# Mutations in a nanobody against a FimD/PapC C-terminal domain

The target is a FimD/PapC C-terminal domain-containing protein from Gammaproteobacteria.

Target sequence: MKFETDQRRPFQLRAQRADGAPLPFGAEVKDENDRSVGFVGQASVLYLRAEQPPTALTVQLRDGRCHIAKPTLALDASPGVCR

Starting nanobody, numbered sequentially: QVQLQESGGGLVQAGGSLRLSCAASGSISSFIFMGWYRQAPGKEREFVAGIYFGEIPDYADSVKGRFTISRDNAKNTVYLQMNSLKPEDTAVYYCAVLDGNSFVSLTTLSGPGSYWGQGTQVTVSS

In silico complex, binder last:
């Protein structure tokens, strides 16, 4: 595998907790098959790489996890809500 | 298995510039994160800048517009160009990388596949 030629497709979206708070920087993000697909970056933007568009996301938190069902994988959409 | 060596730190006047380098050696299949953190005396280590998946730069708000992260793929090296330096940028700067599929959090980078350099001092005088 080469750094520059990762064949996985890039996805990005904004997300927030149910109360509107940002997700914590650096948290791991997994897909519906519990595969790690990326991270929470600055400003609660999720940066993902996957072979296929994830149909659900789980954000790993210090005190548990939250779920985003049927995310819209685009930065200009309404934020995904992580419950 | 991976060794990281930072260089480029030093003493500089406010408004000045420095360029930090982090050279990685050892057996590396890929990096899913390469970045810089810093720790000032009496403060917690904080994220400065990073490259996600070898392509996507991201920055802490405090350094946006002043710092630029980049990499040289042929040399397995990541750089931090620091312009318009301020006294509050004074810290030990650490290079960190995450290789492989096991990670917990980018905030503290721990567990298998995470690696840290020894740090390089940056001191910005007023």
């Amino acid at each position: 595998m080469k750094f520059e030629t990762d064949q996985r497709r890039p996805f990005q979206l904004r997300a927030q907790r149910a109360d509107g708070a940002p997700l914590p920087f650096g948290a791991e993000v997994k897909d519906e098959n519990d595969r790690s697909v990326g991270f929470v970056g600055q400003a609660s933007v999720l940066y993902l790489r996957a072979e296929q568009p994830p149909t659900a996301l789980t954000v790993q938190l210090r005190d548990g996890r939250c779920h985003i069902a049927k995310p819209t994988l685009a930065l200009d959409a309404s934020p995904g809500v992580c419950r | 298995q991976v060794q990281l060596q930072e260089s480029g730190g030093g003493l500089v006047q406010a408004g000045g510039s420095l360029r930090l380098s982090c050279a990685a050696s050892g057996s590396i299949s890929s990096f899913i994160f390469m970045g810089w953190y810093r720790q000032a005396p009496g403060k917690e280590r904080e994220f400065v800048a990073g490259i996600y998946f070898g392509e996507i730069p991201d920055y802490a708000d405090s350094v946006k517009g002043r710092f630029t992260i980049s990499r040289d793929n042929a040399k397995n090296t990541v750089y931090l160009q620091m312009n318009s330096l301020k006294p509050e940028d004074t810290a030990v700067y650490y290079c960190a990388v995450l290789d492989g599929n096991s990670f917990v959090s980018l905030t503290t980078l721990s567990g298998p596949g995470s690696y840290w350099g020894q740090g390089t001092q940056v001191t910005v005088s007023s």

All structures here are computed rather than measured, so every effect on binding is a prediction.

## I56Y

The modelled interface after I56Y is plausibly more stable. In the binder's CDR2, Ile56 rests against target Tyr47. Tyrosine keeps that contact and also reaches target Pro10 and Gln12, probably because its ring covers more of the strand surface. This design becomes the baseline.

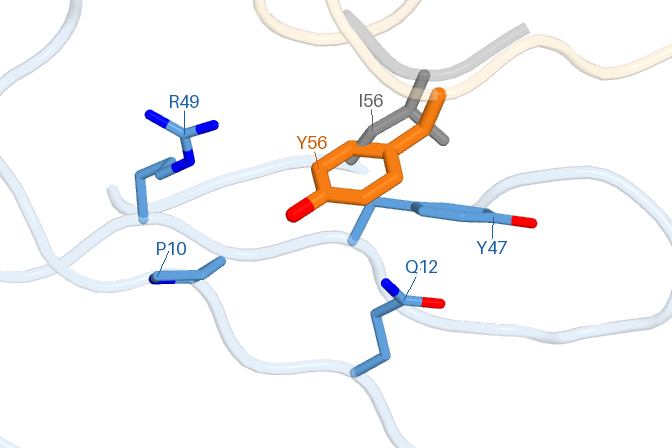
I56Y beside target Pro10, Gln12 and Tyr47, with the old side chain gray, the new one orange and target residues blue. Each close-up shows one of several predicted models, with close polar atoms joined by dashes; a bond that most other predictions lack is treated as absent in the text.

## I28P/L106D

The predicted interaction with the I28P/L106D variant suffers severely, and no reliable binding mode emerges. In the baseline, CDR1 Ile28 contacts target Phe3, while CDR3 Leu106 lies against target Phe25, Gly26 and Phe39, sharing a backbone hydrogen bond with that glycine. A charge among these rings may be costly, although proline could also distort CDR1.

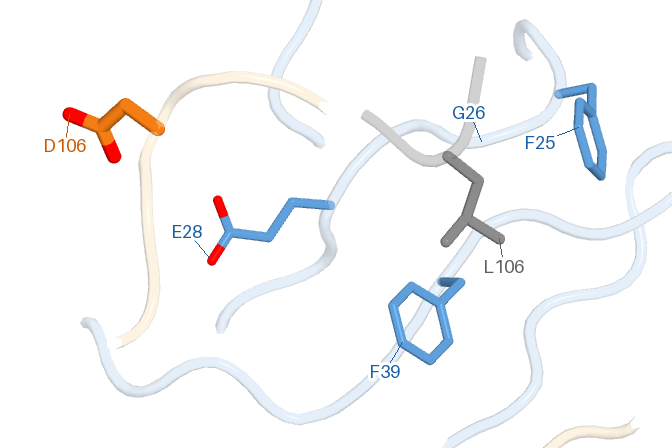
L106D, superimposed on the baseline pose, near target Phe25, Gly26 and Phe39.

## Y52F

The computed outcome of Y52F for target engagement is a large loss. CDR2 Tyr52 sits against target Gly41 and Tyr47, and removing only its hydroxyl leaves the binder's placement uncertain. The hydroxyl seems important, but the contacts do not reveal why.

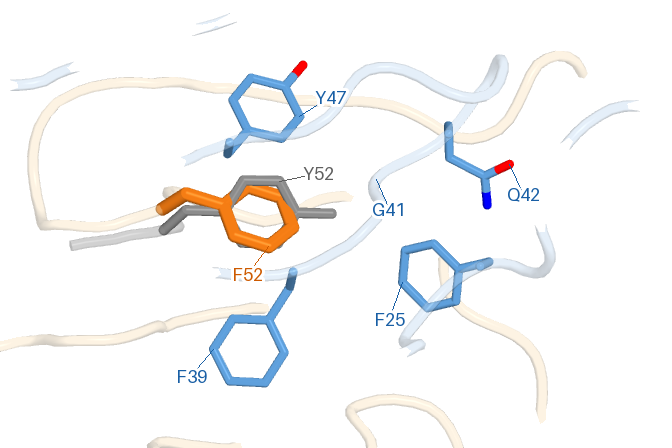
Y52F beside target Phe39, Gly41 and Tyr47.

## S29A/Y52L

Relative to the baseline, S29A/Y52L lowers predicted affinity. Binder Leu52 retains target Tyr47 but loses Gly41, and framework Phe47 parts from target Gln42. CDR1 position 29 only grazes the target before and after. The shorter reach of leucine is the likelier cause, though it is not isolated.

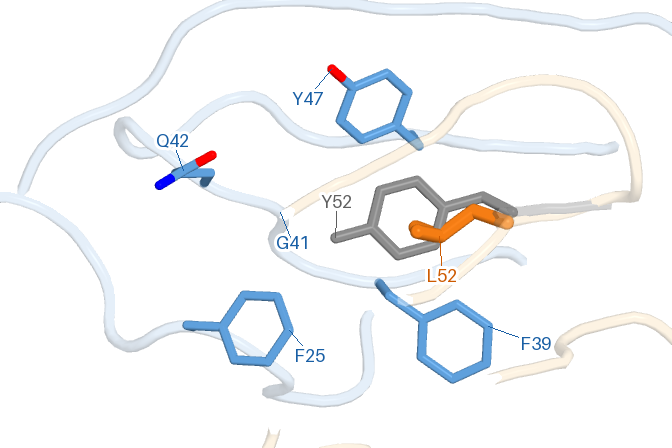
Y52L near target Gly41, Gln42 and Tyr47.

## D58S/V104M

D58S/V104M appears highly detrimental to modelled binding, giving no dependable complex. CDR2 Asp58 normally lies against target Gln42 and hydrogen-bonds to its backbone, whereas CDR3 Val104 merely brushes target Gly26 and Glu28. Losing the carboxylate may matter more, but methionine's bulk could contribute.

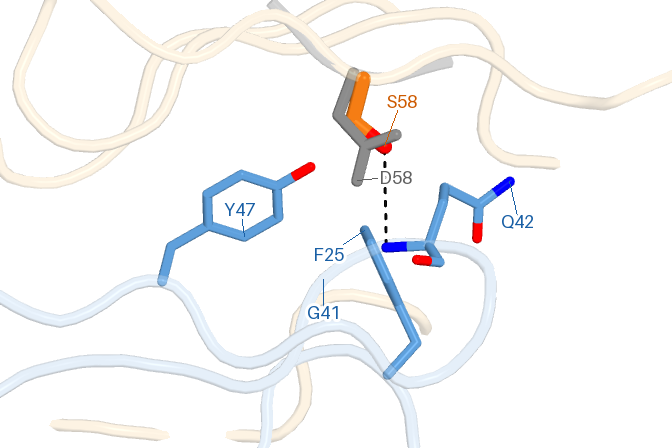
D58S beside target Gly41, Gln42 and Tyr47.

## F53I/D58N

F53I/D58N is likely a major setback, with no well-defined predicted pose. In the baseline, CDR2 Phe53 spans target Phe39, Tyr47, Leu48 and Arg49. Isoleucine lacks its flat face, and Asn58 removes the charge that faces the backbone of target Gln42. Either change could be responsible.

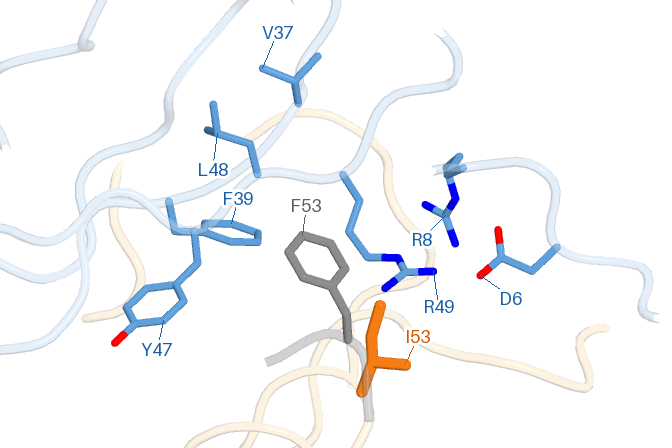
F53I among target Phe39, Tyr47, Leu48 and Arg49.

## I32F/S105I

After I32F/S105I, the modelled interface is plausibly much less stable, and its geometry is unresolved. Beforehand, CDR1 Ile32 contacts target Phe39, and CDR3 Ser105 skims target Phe25 and Gly26. Both replacements are larger and may crowd the interface.

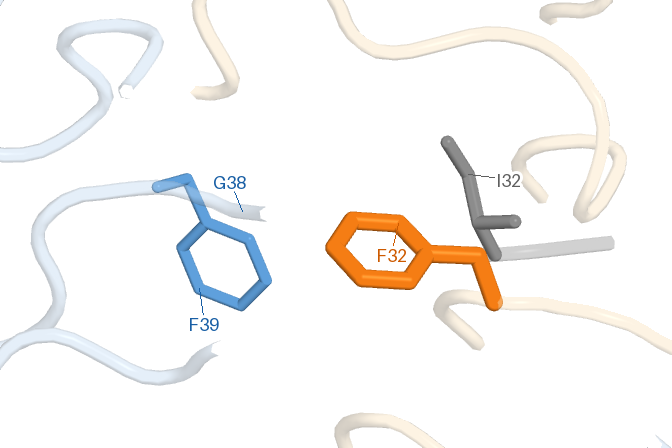
I32F beside target Gly38 and Phe39.

## S30Y/F53L

With S30Y/F53L, the predicted interaction suffers greatly. Binder Leu53 keeps target Arg49 but gives up Phe39, Tyr47 and Leu48, and CDR3 Phe103 also loses target Phe39. In CDR1, Ser30's contact with target Glu4 gives way to Tyr30's faint touch on target Arg49. The reduced aromatic packing plausibly explains the decline.

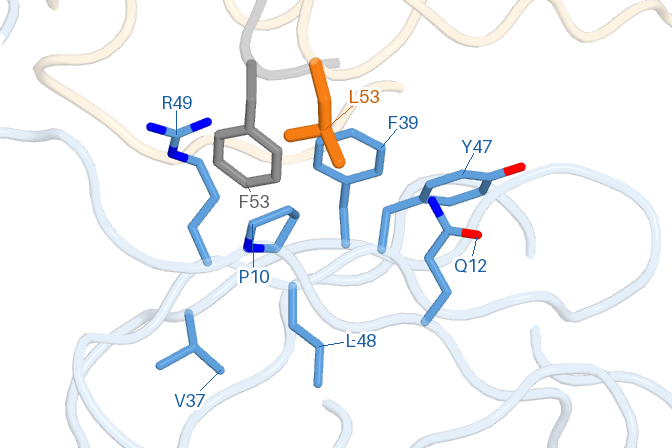
F53L among target Phe39, Tyr47, Leu48 and Arg49.

## F103P/L106F

F103P/L106F brings a large loss in computed engagement, leaving no trustworthy placement. In the baseline, these CDR3 residues share target Phe39, with Phe103 also meeting target Glu28 and Leu106 covering target Phe25 and Gly26. Proline removes an aromatic surface and constrains the loop, while phenylalanine may not fit the leucine's space.

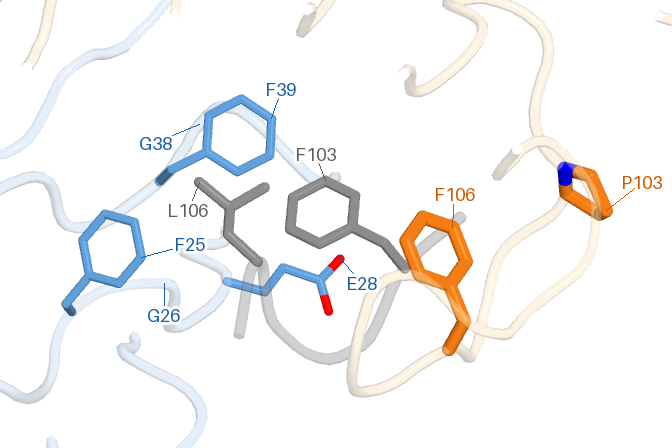
F103P/L106F, superimposed on the baseline pose, near target Phe25, Glu28 and Phe39.

## I32N/T107I

Against the I56Y baseline, I32N/T107I raises predicted affinity substantially. CDR1 Asn32 preserves the contact with target Phe39 and adds a hydrogen bond to target Arg8, which an isoleucine side chain cannot form. CDR3 Ile107 meets target Phe25 as threonine does, but offers the ring a more hydrophobic partner. Binder Phe103 also gains target Gly38. Either mutation may drive the gain, and both are carried forward.

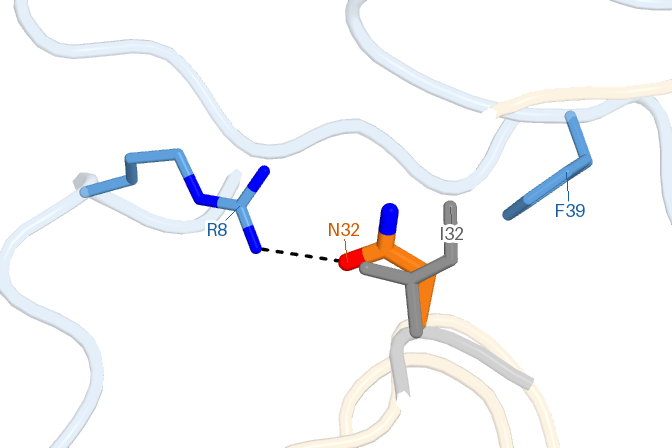
I32N beside target Arg8 and Phe39.

## N32I/Y52F

N32I/Y52F appears strongly detrimental to predicted binding. Binder Ile32 still touches target Phe39 but forfeits the bond to Arg8. Binder Phe52 keeps target Tyr47 and picks up Phe39, which binder Phe53 loses. Since Y52F alone is unfavorable in an earlier baseline, the missing hydrogen bond may be only part of the cause.

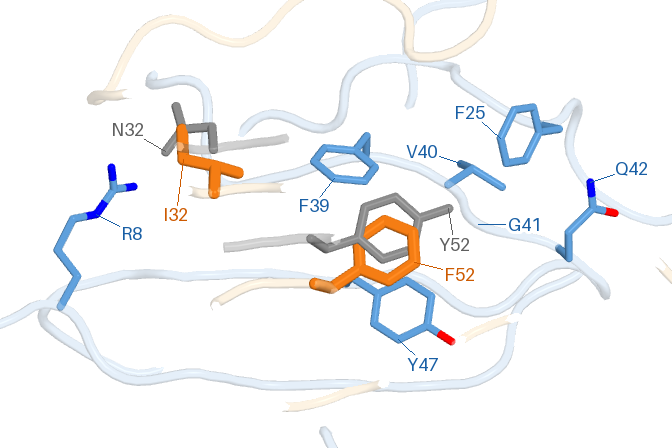
N32I/Y52F near target Arg8, Phe39 and Tyr47.

## N32Q/I107K

The computed interface after N32Q/I107K is plausibly far less stable. Binder Gln32 retains target Phe39 but not the bond to Arg8, suggesting that the amide's reach matters. Binder Lys107 only grazes target Phe25 and Gly26, replacing isoleucine's hydrophobic contact. New contacts near the target's N-terminus accompany losses at its Gln12, Ser36 and Val37.

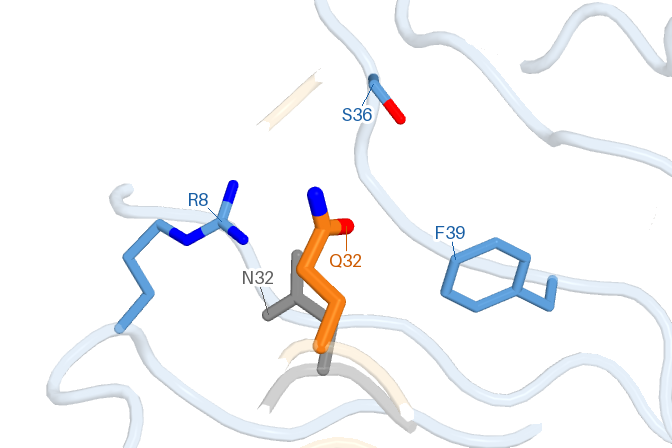
N32Q beside target Arg8, Ser36 and Phe39.

## Y52D/F53D

The modelled interaction with Y52D/F53D suffers heavily, and no credible arrangement remains. Both original CDR2 rings lean on target Tyr47, with Phe53 extending to target Phe39, Leu48 and Arg49. Adjacent aspartates remove that surface and are probably costly to bury, even near an arginine.

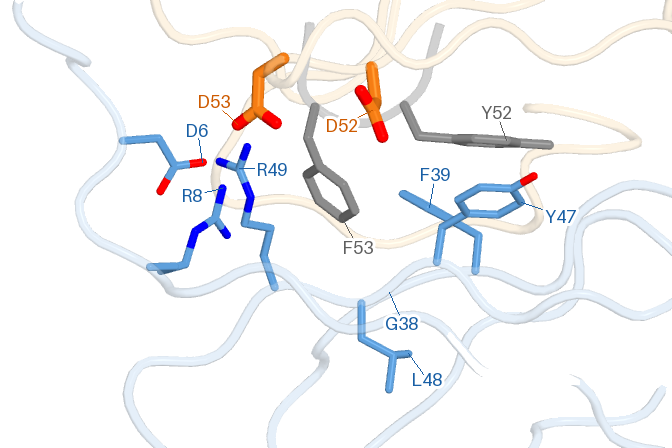
Y52D/F53D, superimposed on the baseline pose, near target Phe39, Tyr47 and Arg49.

## S29F/F53S

The expected outcome of S29F/F53S for engagement is a large loss. Binder Ser53 stays against target Arg49, forming a backbone-mediated hydrogen bond, but abandons target Phe39, Tyr47 and Leu48. A new contact between binder Phe33 and target Phe39 apparently cannot compensate. Binder position 29 makes no persistent contact in either form, so the missing ring is the likelier cause.

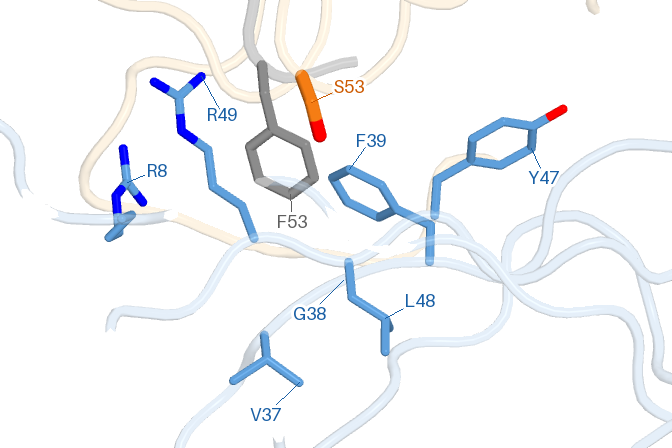
F53S among target Phe39, Tyr47, Leu48 and Arg49.

## D58S

D58S alone lowers predicted affinity far below the baseline. Binder Ser58 still touches and hydrogen-bonds to target Gln42, and binder Tyr59 adds a backbone-mediated bond there. However, Asp58's bond to the target's main chain is gone, suggesting that this site favors a charged acceptor with aspartate's reach.

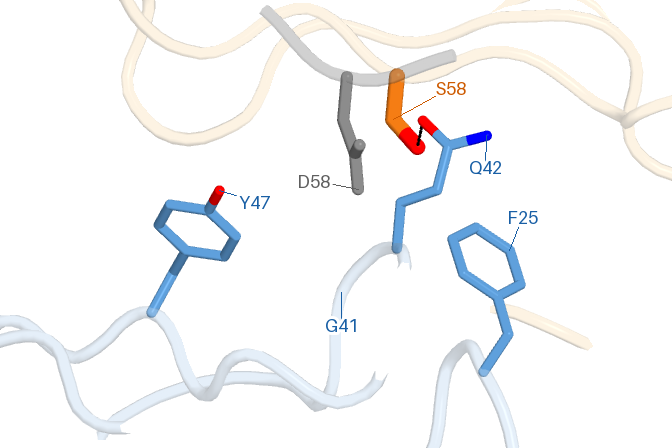
D58S near target Phe25, Gln42 and Tyr47.

## G54Q/V104T

G54Q/V104T appears beneficial to modelled binding. CDR2 Gly54 has no lasting contact, whereas Gln54 lies against target Phe3 and hydrogen-bonds to the backbone of Glu4. CDR1 engages the same segment, with Ser29 pairing backbones with target Glu4 and Phe31 meeting target Phe3. Binder Thr104 remains as peripheral as valine. The contacts point to glutamine without isolating it, and both mutations join the baseline.

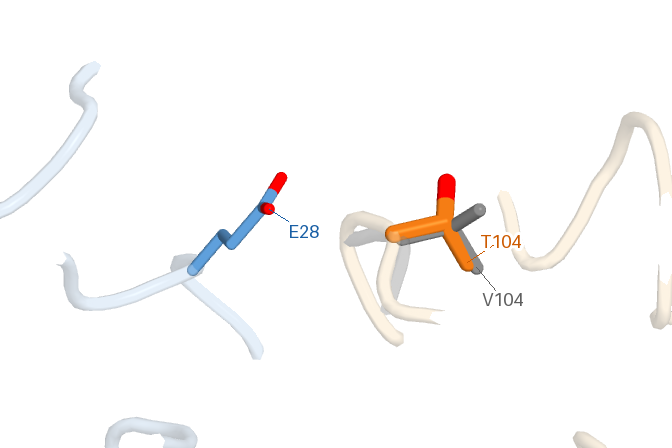
V104T beside target Glu28.

## Y52E

Y52E is likely a severe setback, as the predicted complex becomes indeterminate. Glutamate replaces the binder ring lying against target Gly41 and Tyr47 with a flexible, charged group, probably ill suited to that uncharged patch.

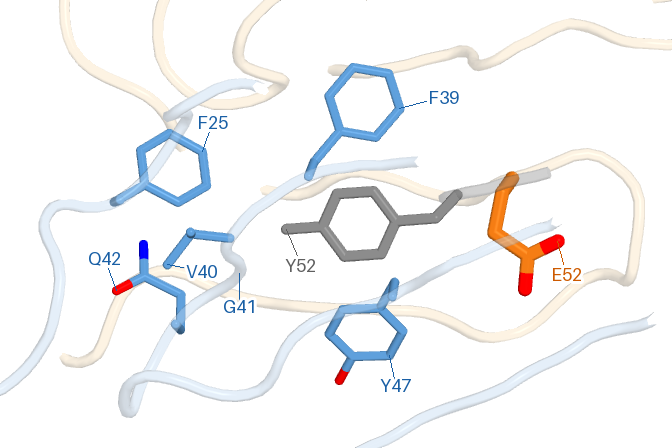
Y52E, superimposed on the baseline pose, near target Gly41 and Tyr47.

## T104S

The modelled interface after T104S is plausibly about as stable as before. Either CDR3 side chain only brushes target Gly26, Glu28 and Phe39, so the methyl group seems dispensable. The baseline keeps Thr104.

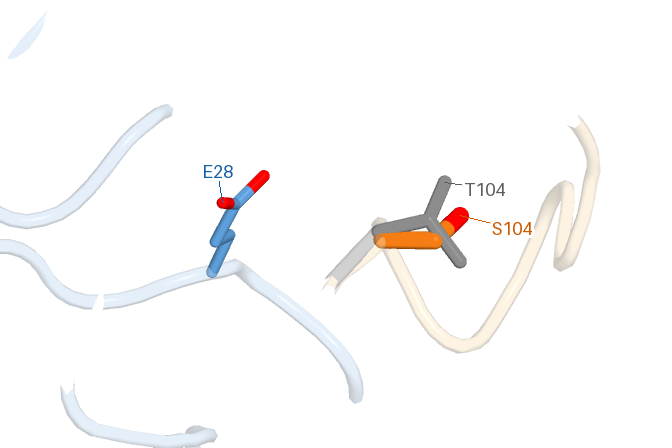
T104S beside target Glu28.

## Y52R

The predicted interaction with Y52R suffers greatly, and the binder has no clear orientation. Arginine, like glutamate, apparently cannot replace tyrosine against target Gly41 and Tyr47. Together with the phenylalanine and leucine designs, this suggests a preference for both ring and hydroxyl.

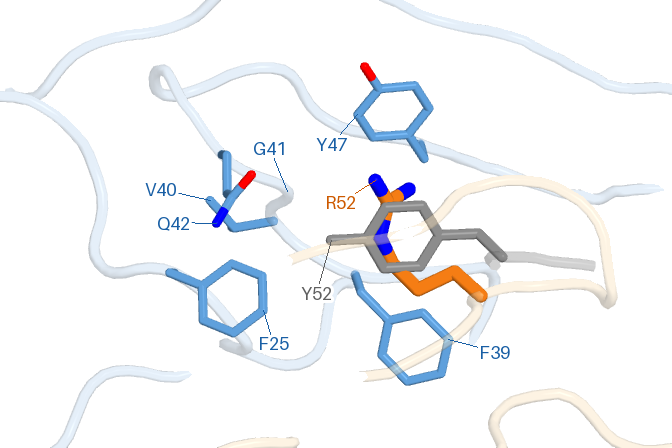
Y52R near target Gly41, Gln42 and Tyr47.

## I32N/G54Q/I56Y/V104T/T107I

The best design overall combines these mutations. It has a confidently modelled interface and is predicted to bind far better than the starting nanobody.

Final sequence: QVQLQESGGGLVQAGGSLRLSCAASGSISSFNFMGWYRQAPGKEREFVAGIYFQEYPDYADSVKGRFTISRDNAKNTVYLQMNSLKPEDTAVYYCAVLDGNSFTSLITLSGPGSYWGQGTQVTVSS

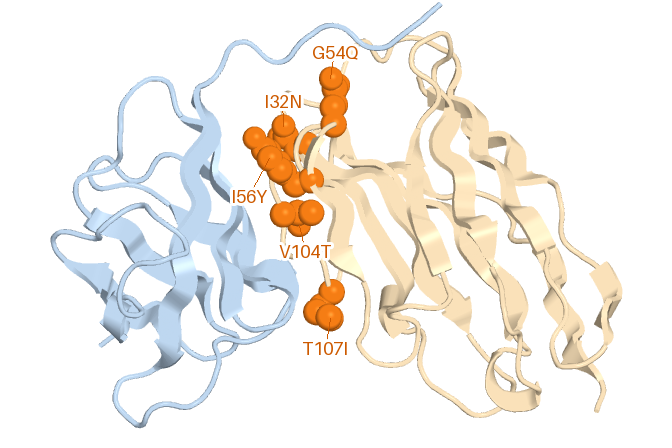
The final complex, with the target pale blue, the binder pale orange and the mutated side chains as orange spheres.

The predictions favor a binder that covers target Phe25, Phe39 and Tyr47 with aromatic and aliphatic side chains. CDR2 supplies Tyr52, Phe53 and Tyr56, and CDR3 supplies Phe103, Leu106 and Ile107, although only the tyrosines are tested individually. Around them, the favored polar contacts join binder Asp58 to the backbone of target Gln42, binder Asn32 to target Arg8, and binder Gln54 to the backbone of target Glu4. Binder position 104 accepts either threonine or serine.

The predictions disfavor replacing the binder's Tyr52, even conservatively, or shortening Asp58 to serine. Paired mutations also argue against removing the ring at position 53, enlarging residue 32, or placing charges at positions 106 and 107, beside target Phe25.